Tuning a minibinder against UPF0102 protein DLH72_00520

The starting design is a 75-residue minibinder that sits against UPF0102 protein DLH72_00520, from unclassified Candidatus Gracilibacteria. All structures and binding effects here are computed, not measured.

Target, possibly one domain of the protein: MQKTTKQKGDKGELIAIKYLKSKGYDILDTNFKFGRFGEVDIIAEKEEFIYFFEVKYRENKKFGEPEESITKNKLQKFRQTIEFYVLKNNLDFEKIKFEVITILKEEKSYKLKHYKNLEI

Starting binder: MKKLTLDELVEALQKKYGLNFNYYEEETIDENGNVISKQKPSVRFKGNVYPFEDEDEAKDFLEELYEELLEEEAQ

Structure prediction before any mutation:
Amino acid sequence: MQKTTKQKGDKGELIAIKYLKSKGYDILDTNFKFGRFGEVDIIAEKEEFIYFFEVKYRENKKFGEPEESITKNKLQKFRQTIEFYVLKNNLDFEKIKFEVITILKEEKSYKLKHYKNLEI
Amino acid sequence: MKKLTLDELVEALQKKYGLNFNYYEEETIDENGNVISKQKPSVRFKGNVYPFEDEDEAKDFLEELYEELLEEEAQ
């Protein structure tokens, strides 16, 4: 049975959610979309901060490439979606964080990397 | 030849070129559910995120990057 892009994305998100819960995060939303502007994979809360996560799941490693590359256009879409969520829920713009979780599936293990406090 | 510390190098690159230096959490979860957690350095520069195994590796990368950027400005 072949895995689709959606099936791989769902698996990565489940692993990330389990990790975040184990670190004391409360999951507020998943796959939050703002029309055609963009999407945020996971929104969570911990200690007065709201965290917006991008999750990447890979089953192989590509040589010669950076671990994560966020283009200018993708960053703008993230910012627009985050701003909408913050305004819609009357949140404090000074108490939000953008972070990335990458998950590499290895034959008998997972390697998860959590990059904190990325500027947008 | 005067050698910068990691902190001095990060400060210079952050101020002049907008480089971000931070630490990421790495967890390896084996087939039995055993978890190994480590903190390792990373750099974000021009939209790319680069992980490193330790501070020595990160410092080597930043030294080379800084020299290259200074040479480009001198032209």

The binder's first strand pairs through backbone hydrogen bonds with the target's Tyr110, Leu112 and His114. Its third strand and the preceding loop bond to the target's Glu67, Glu68 and Ile70. Every swap below is in the binder, and the starting design is the first lead.

Round 1 makes Glu25Gln, Ile29Pro and Asn48Tyr. Seemingly, predicted affinity is lower than the current lead's. Gln25 loses the salt bridge to the target's Lys116, and Tyr48 the hydrogen bond to its Ser69. Proline has no backbone NH, which probably explains the broken strand pairing with the target's Tyr110.

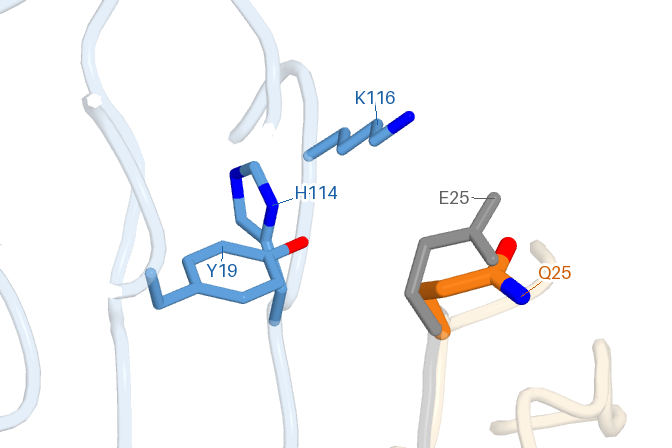
Glu25Gln near Tyr19, His114 and Lys116, with the old side chain gray, the new one orange and target residues blue. In every panel, a dashed line is a polar contact in that particular model; the description keeps to bonds found in a majority of the models.

Round 2 examines Tyr24Gln, Asp30Thr and Asn48Tyr. Predicted binding is greatly diminished, and no reliable pose emerges. Losing the ring that lay against the target's Lys113 and Tyr115 is a plausible cause, though the swaps cannot be separated.

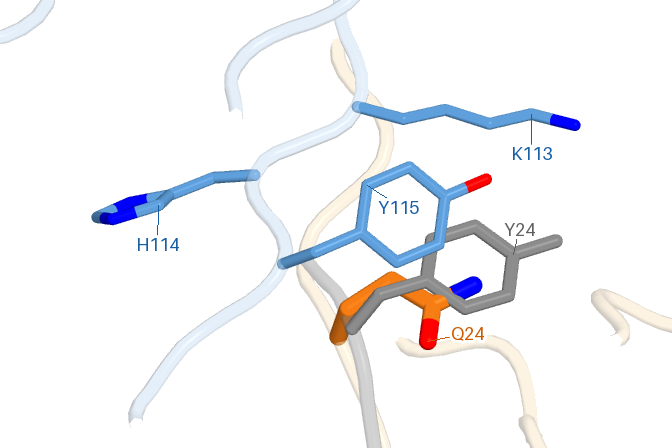
Tyr24Gln beside the target's Lys113, His114 and Tyr115.

In round 3, the Asn22His, Glu25Leu, Arg44Glu and Val49Thr variant is expected to roughly keep the current lead's affinity. Leu25 trades the salt bridge for contact with the target's Tyr19. That may offset His22 losing the bond to the target's Lys116 backbone and Glu44 bringing like charge near its Glu119. The lead stays.

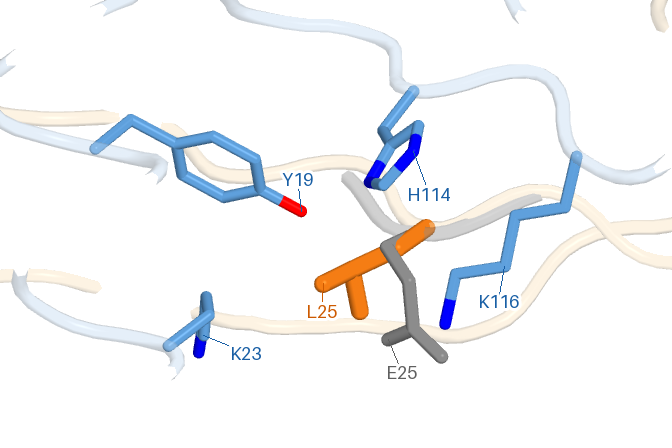
Glu25Leu with the target's Tyr19, Lys23, His114 and Lys116.

Round 4 tries Glu27Lys, Arg44Ala and Tyr50Trp. Computed affinity appears lower, with no dependable pose to inspect. Glu27 had formed a salt bridge with the target's Lys23, which lysine might repel, and alanine is probably too short to replace Arg44 against the target's Leu118.

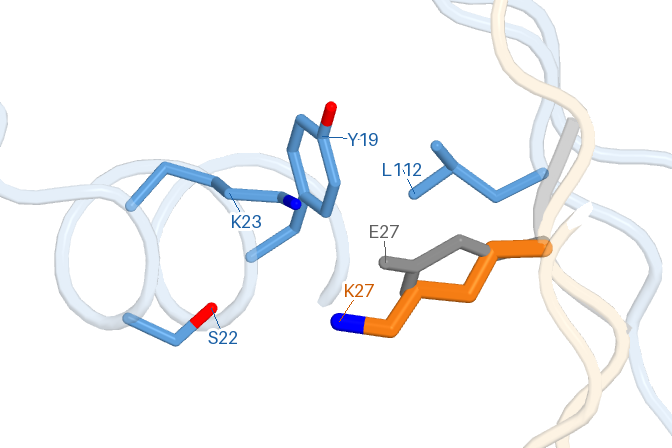
Glu27Lys near the target's Tyr19, Ser22, Lys23 and Leu112.

Round 5 examines Asn20Gln, Glu25Ile, Thr28Val and Val49Ile. Modelled binding is enhanced, and this becomes the current lead. The longer Gln20 reaches the target's Glu119 with a hydrogen bond, Val28 rests against its Lys111, and Ile49 stays against its Glu68 and Tyr115. Ile25 gives up the salt bridge but keeps the backbone pairing. Valine and isoleucine favor strands, which may also help.

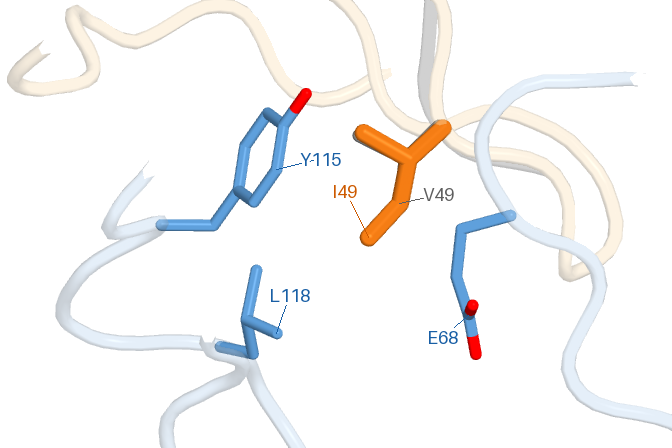
Val49Ile among the target's Glu68, Tyr115 and Leu118.

In round 6, the Glu27Lys, Arg44Glu and Asn48Leu variant is predicted to lose affinity. Lys27 puts positive charge beside the target's Lys23, where there was a salt bridge. Glu44 drops the bond to the target's Glu119 backbone, and nonpolar Leu48 cannot keep the one to its Ser69.

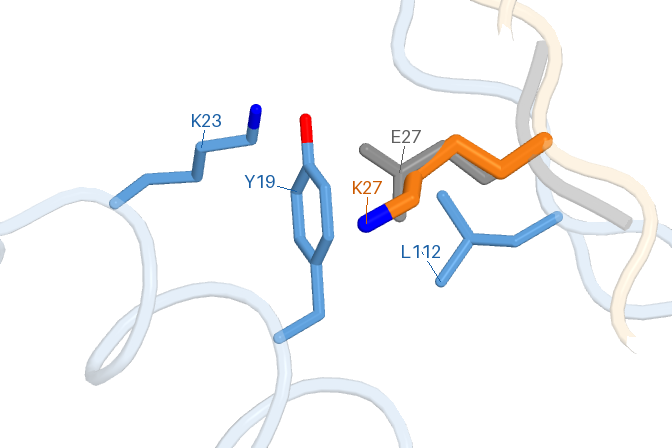
Glu27Lys facing the target's Tyr19, Lys23 and Leu112.

Round 7 brings Glu26Gln, Glu27Thr, Asp30Tyr and Ile49Gln. Predicted affinity seems about the same, so the lead stands. Thr27 loses the salt bridge but leans on the target's Leu112, while Tyr30 meets its Ser109 and Gln49 adds a backbone bond to its Glu67. The bridge is apparently dispensable when other contacts compensate.

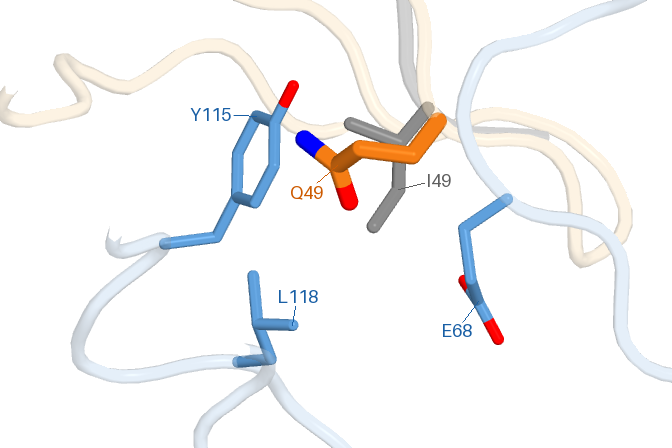
Ile49Gln alongside the target's Glu68, Tyr115 and Leu118.

Round 8 examines Tyr24His, Ile29Phe, Glu31Gln and Pro51Ala. Computed binding is sharply diminished, and the pose shifts. His24 keeps its partners and Phe29 reaches the target's Tyr19 and Leu112. However, Gln31 loses the backbone bond to the target's Lys108, and Ala51 leaves its Glu67 and Tyr115, perhaps loosening both ends of the interface.

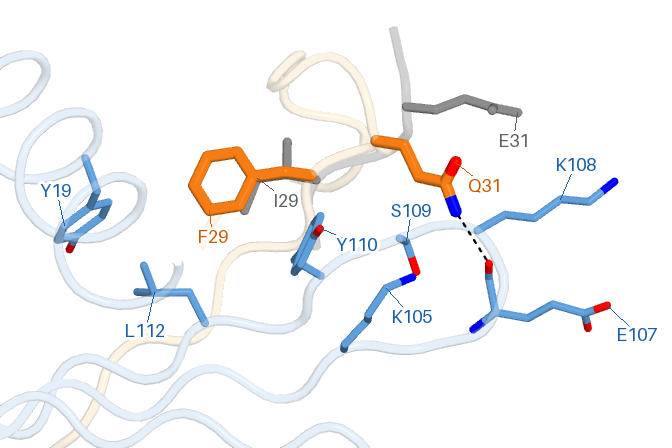
Ile29Phe and Glu31Gln near the target's Tyr19, Lys108, Tyr110 and Leu112.

In round 9, the Glu27Ile, Glu31Lys and Pro51Leu variant is expected to lose much affinity, and it finds no convincing pose. The swaps remove acids near the target's Lys23 and Lys108, along with the proline against its Tyr115. Any of these could contribute.

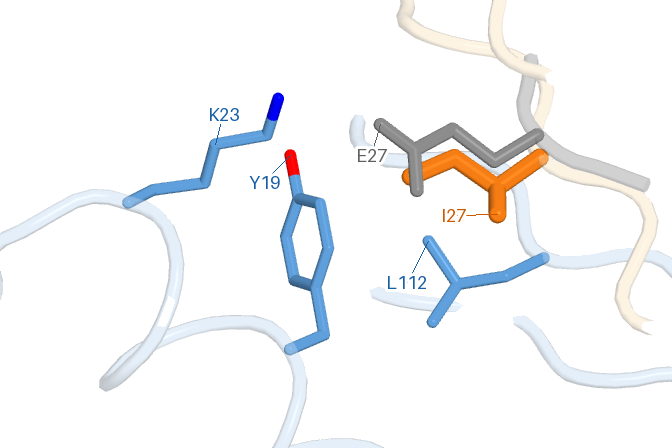
Glu27Ile by the target's Tyr19, Lys23 and Leu112.

Round 10 makes Tyr24Phe, Lys46Glu and Gly47Asn. Seemingly, predicted affinity is higher, and the variant takes over as the current lead. Phe24 retains contact with the target's Lys113 and Tyr115, Glu46 has no steady partner, and Asn47 loses the backbone bond to the target's Ile70. These contacts do not explain the gain. It may come from a shifted pose that brings the binder's helix residues Val10 and Gln14 onto the target's Asn117 to Glu119.

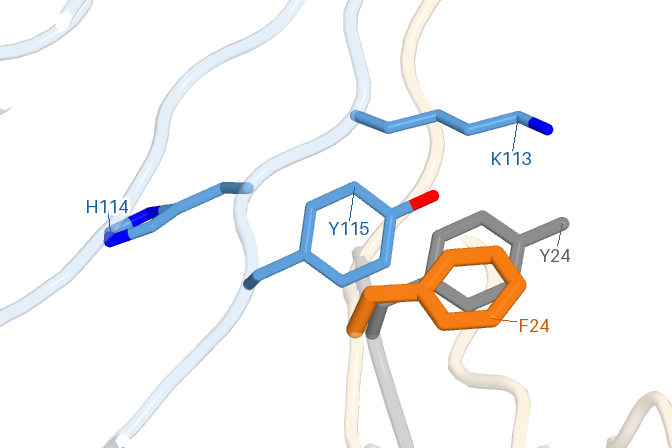
Tyr24Phe against the target's Lys113, His114 and Tyr115.

Round 11 examines Lys15Ile, Glu27Trp, Ile29Phe and Val35Ala. Modelled binding is diminished. Trp27 lies against the target's Tyr19 and Lys23 but cannot form a salt bridge, and Phe29 gives up side-chain contact with its Tyr110. The binder's Asn32 and Asn34 also lose hydrogen bonds to the target's Lys18.

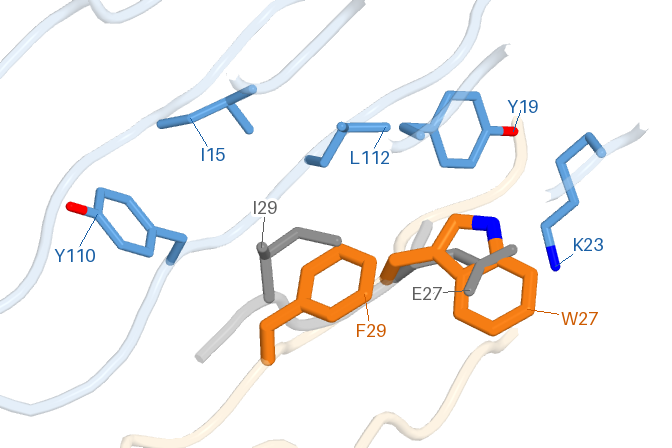
Glu27Trp and Ile29Phe near the target's Tyr19, Lys23, Tyr110 and Leu112.

In round 12, the Gln14Tyr, Phe24Trp, Glu27Trp and Asp30Gln variant is predicted to lose a great deal of affinity. No trustworthy pose remains, so crowding is only a guess: bulky rings replace side chains already touching the target's Leu118, Tyr115 and Tyr19.

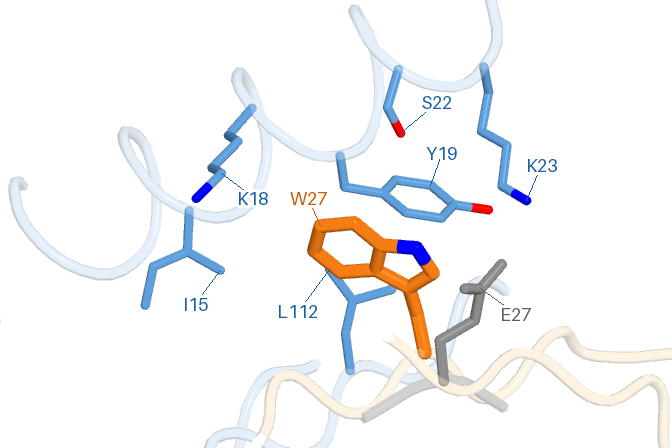
Glu27Trp around the target's Lys18, Tyr19, Lys23 and Leu112.

Round 13 tries Glu11Asp, Phe24Ile and Ile25Leu. Computed affinity appears far lower. Ile24 and Leu25 keep their predecessors' partners, but the pose moves and the binder's helix leaves the target's Asn117 to Glu119. Branched isoleucine may fit the target's Lys113 and Tyr115 less well than a flat ring, though the contacts do not settle this.

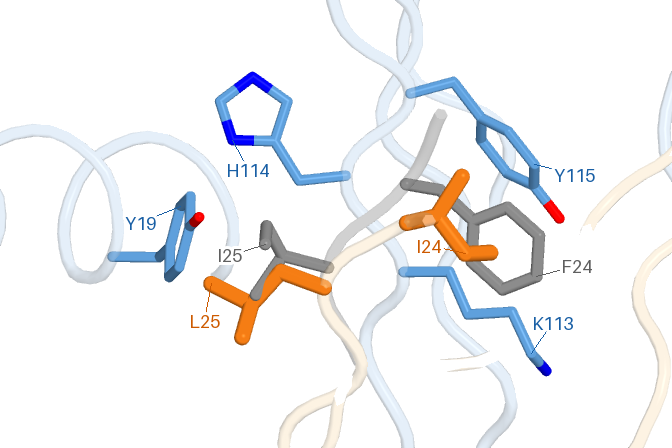
Ile25Leu and Phe24Ile with the target's Tyr19, Lys113, His114 and Tyr115.

Round 14 examines Asp7Ala, Tyr23Phe and Arg44Asn. Predicted binding is diminished. Phe23 loses the backbone bond and packing that Tyr23 had with the target's Lys116, and short, polar Asn44 only grazes its Leu118. The helix contacts again disappear as the pose shifts.

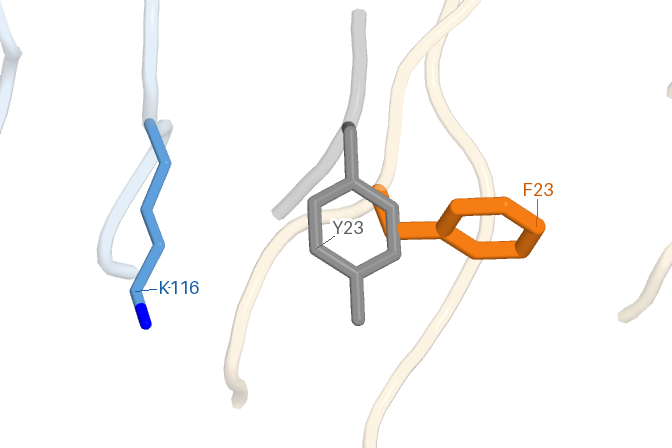
Tyr23Phe next to the target's Lys116.

In round 15, the Phe24Tyr, Arg44Phe and Asn47Gly variant is expected to gain affinity, and it becomes the current lead. Arg44 had drifted almost out of contact, whereas Phe44 settles on the target's Leu118 and Ile120, a nonpolar patch suited to a ring. Gly47 restores the bond to the target's Ile70, and Tyr24 keeps the same partners. The pose shifts, releasing the helix contacts while Gln20 bonds to the target's backbone at Asn117 and Glu119.

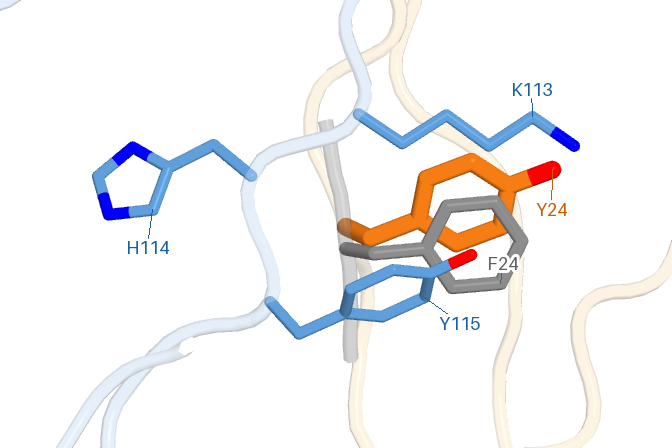
Phe24Tyr beside the target's Lys113, His114 and Tyr115.

Round 16 makes Lys2Arg, Lys15Glu and Glu46Arg. Predicted affinity seems about the same, and the lead is retained. None of these positions steadily touches the target before or after, which probably explains why reversing charges matters so little.

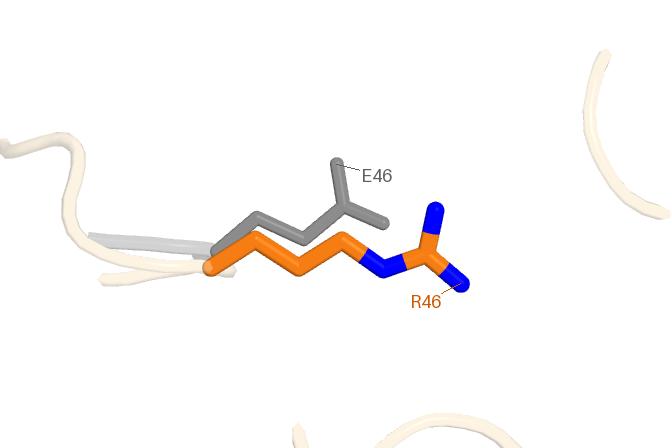
Glu46Arg, with no target residue close enough to draw.

The best design is the one from round 15, with a confidently modelled interface and far better predicted binding than the start. It carries Asn20Gln, Glu25Ile, Thr28Val, Arg44Phe, Lys46Glu and Val49Ile, none of which was tested alone.

Final binder: MKKLTLDELVEALQKKYGLQFNYYIEEVIDENGNVISKQKPSVFFEGNIYPFEDEDEAKDFLEELYEELLEEEAQ

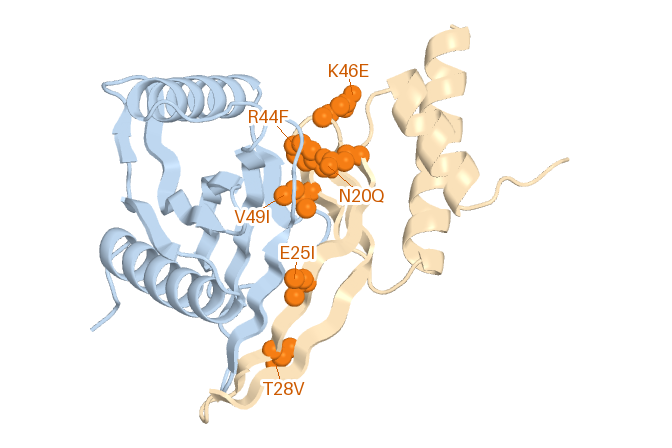
The final complex, with the target pale blue, the binder pale orange and side chains that differ from the start as orange spheres.

The predictions favor a binder that pairs its backbone with both target strands, through positions 25, 27, 29 and 31 on one side and 47 and 49 on the other. They favor tyrosine or phenylalanine at 24 against the target's Lys113 and Tyr115, phenylalanine at 44 over its Leu118 and Ile120, and branched nonpolar residues at 25, 28, 29 and 49, although 49 also tolerates polar ones. Polar contacts complete the interface: glutamine at 20 by the target's Glu119, asparagine at 48 by its Ser69, and glutamate at 27 by its Lys23, with threonine a tolerated alternative.

On the evidence of combined swaps, the predictions argue against lysine or tryptophan at 27, proline at 29, residues other than tyrosine or phenylalanine at 24, and replacing the binder's Asn48, Glu31 or Pro51.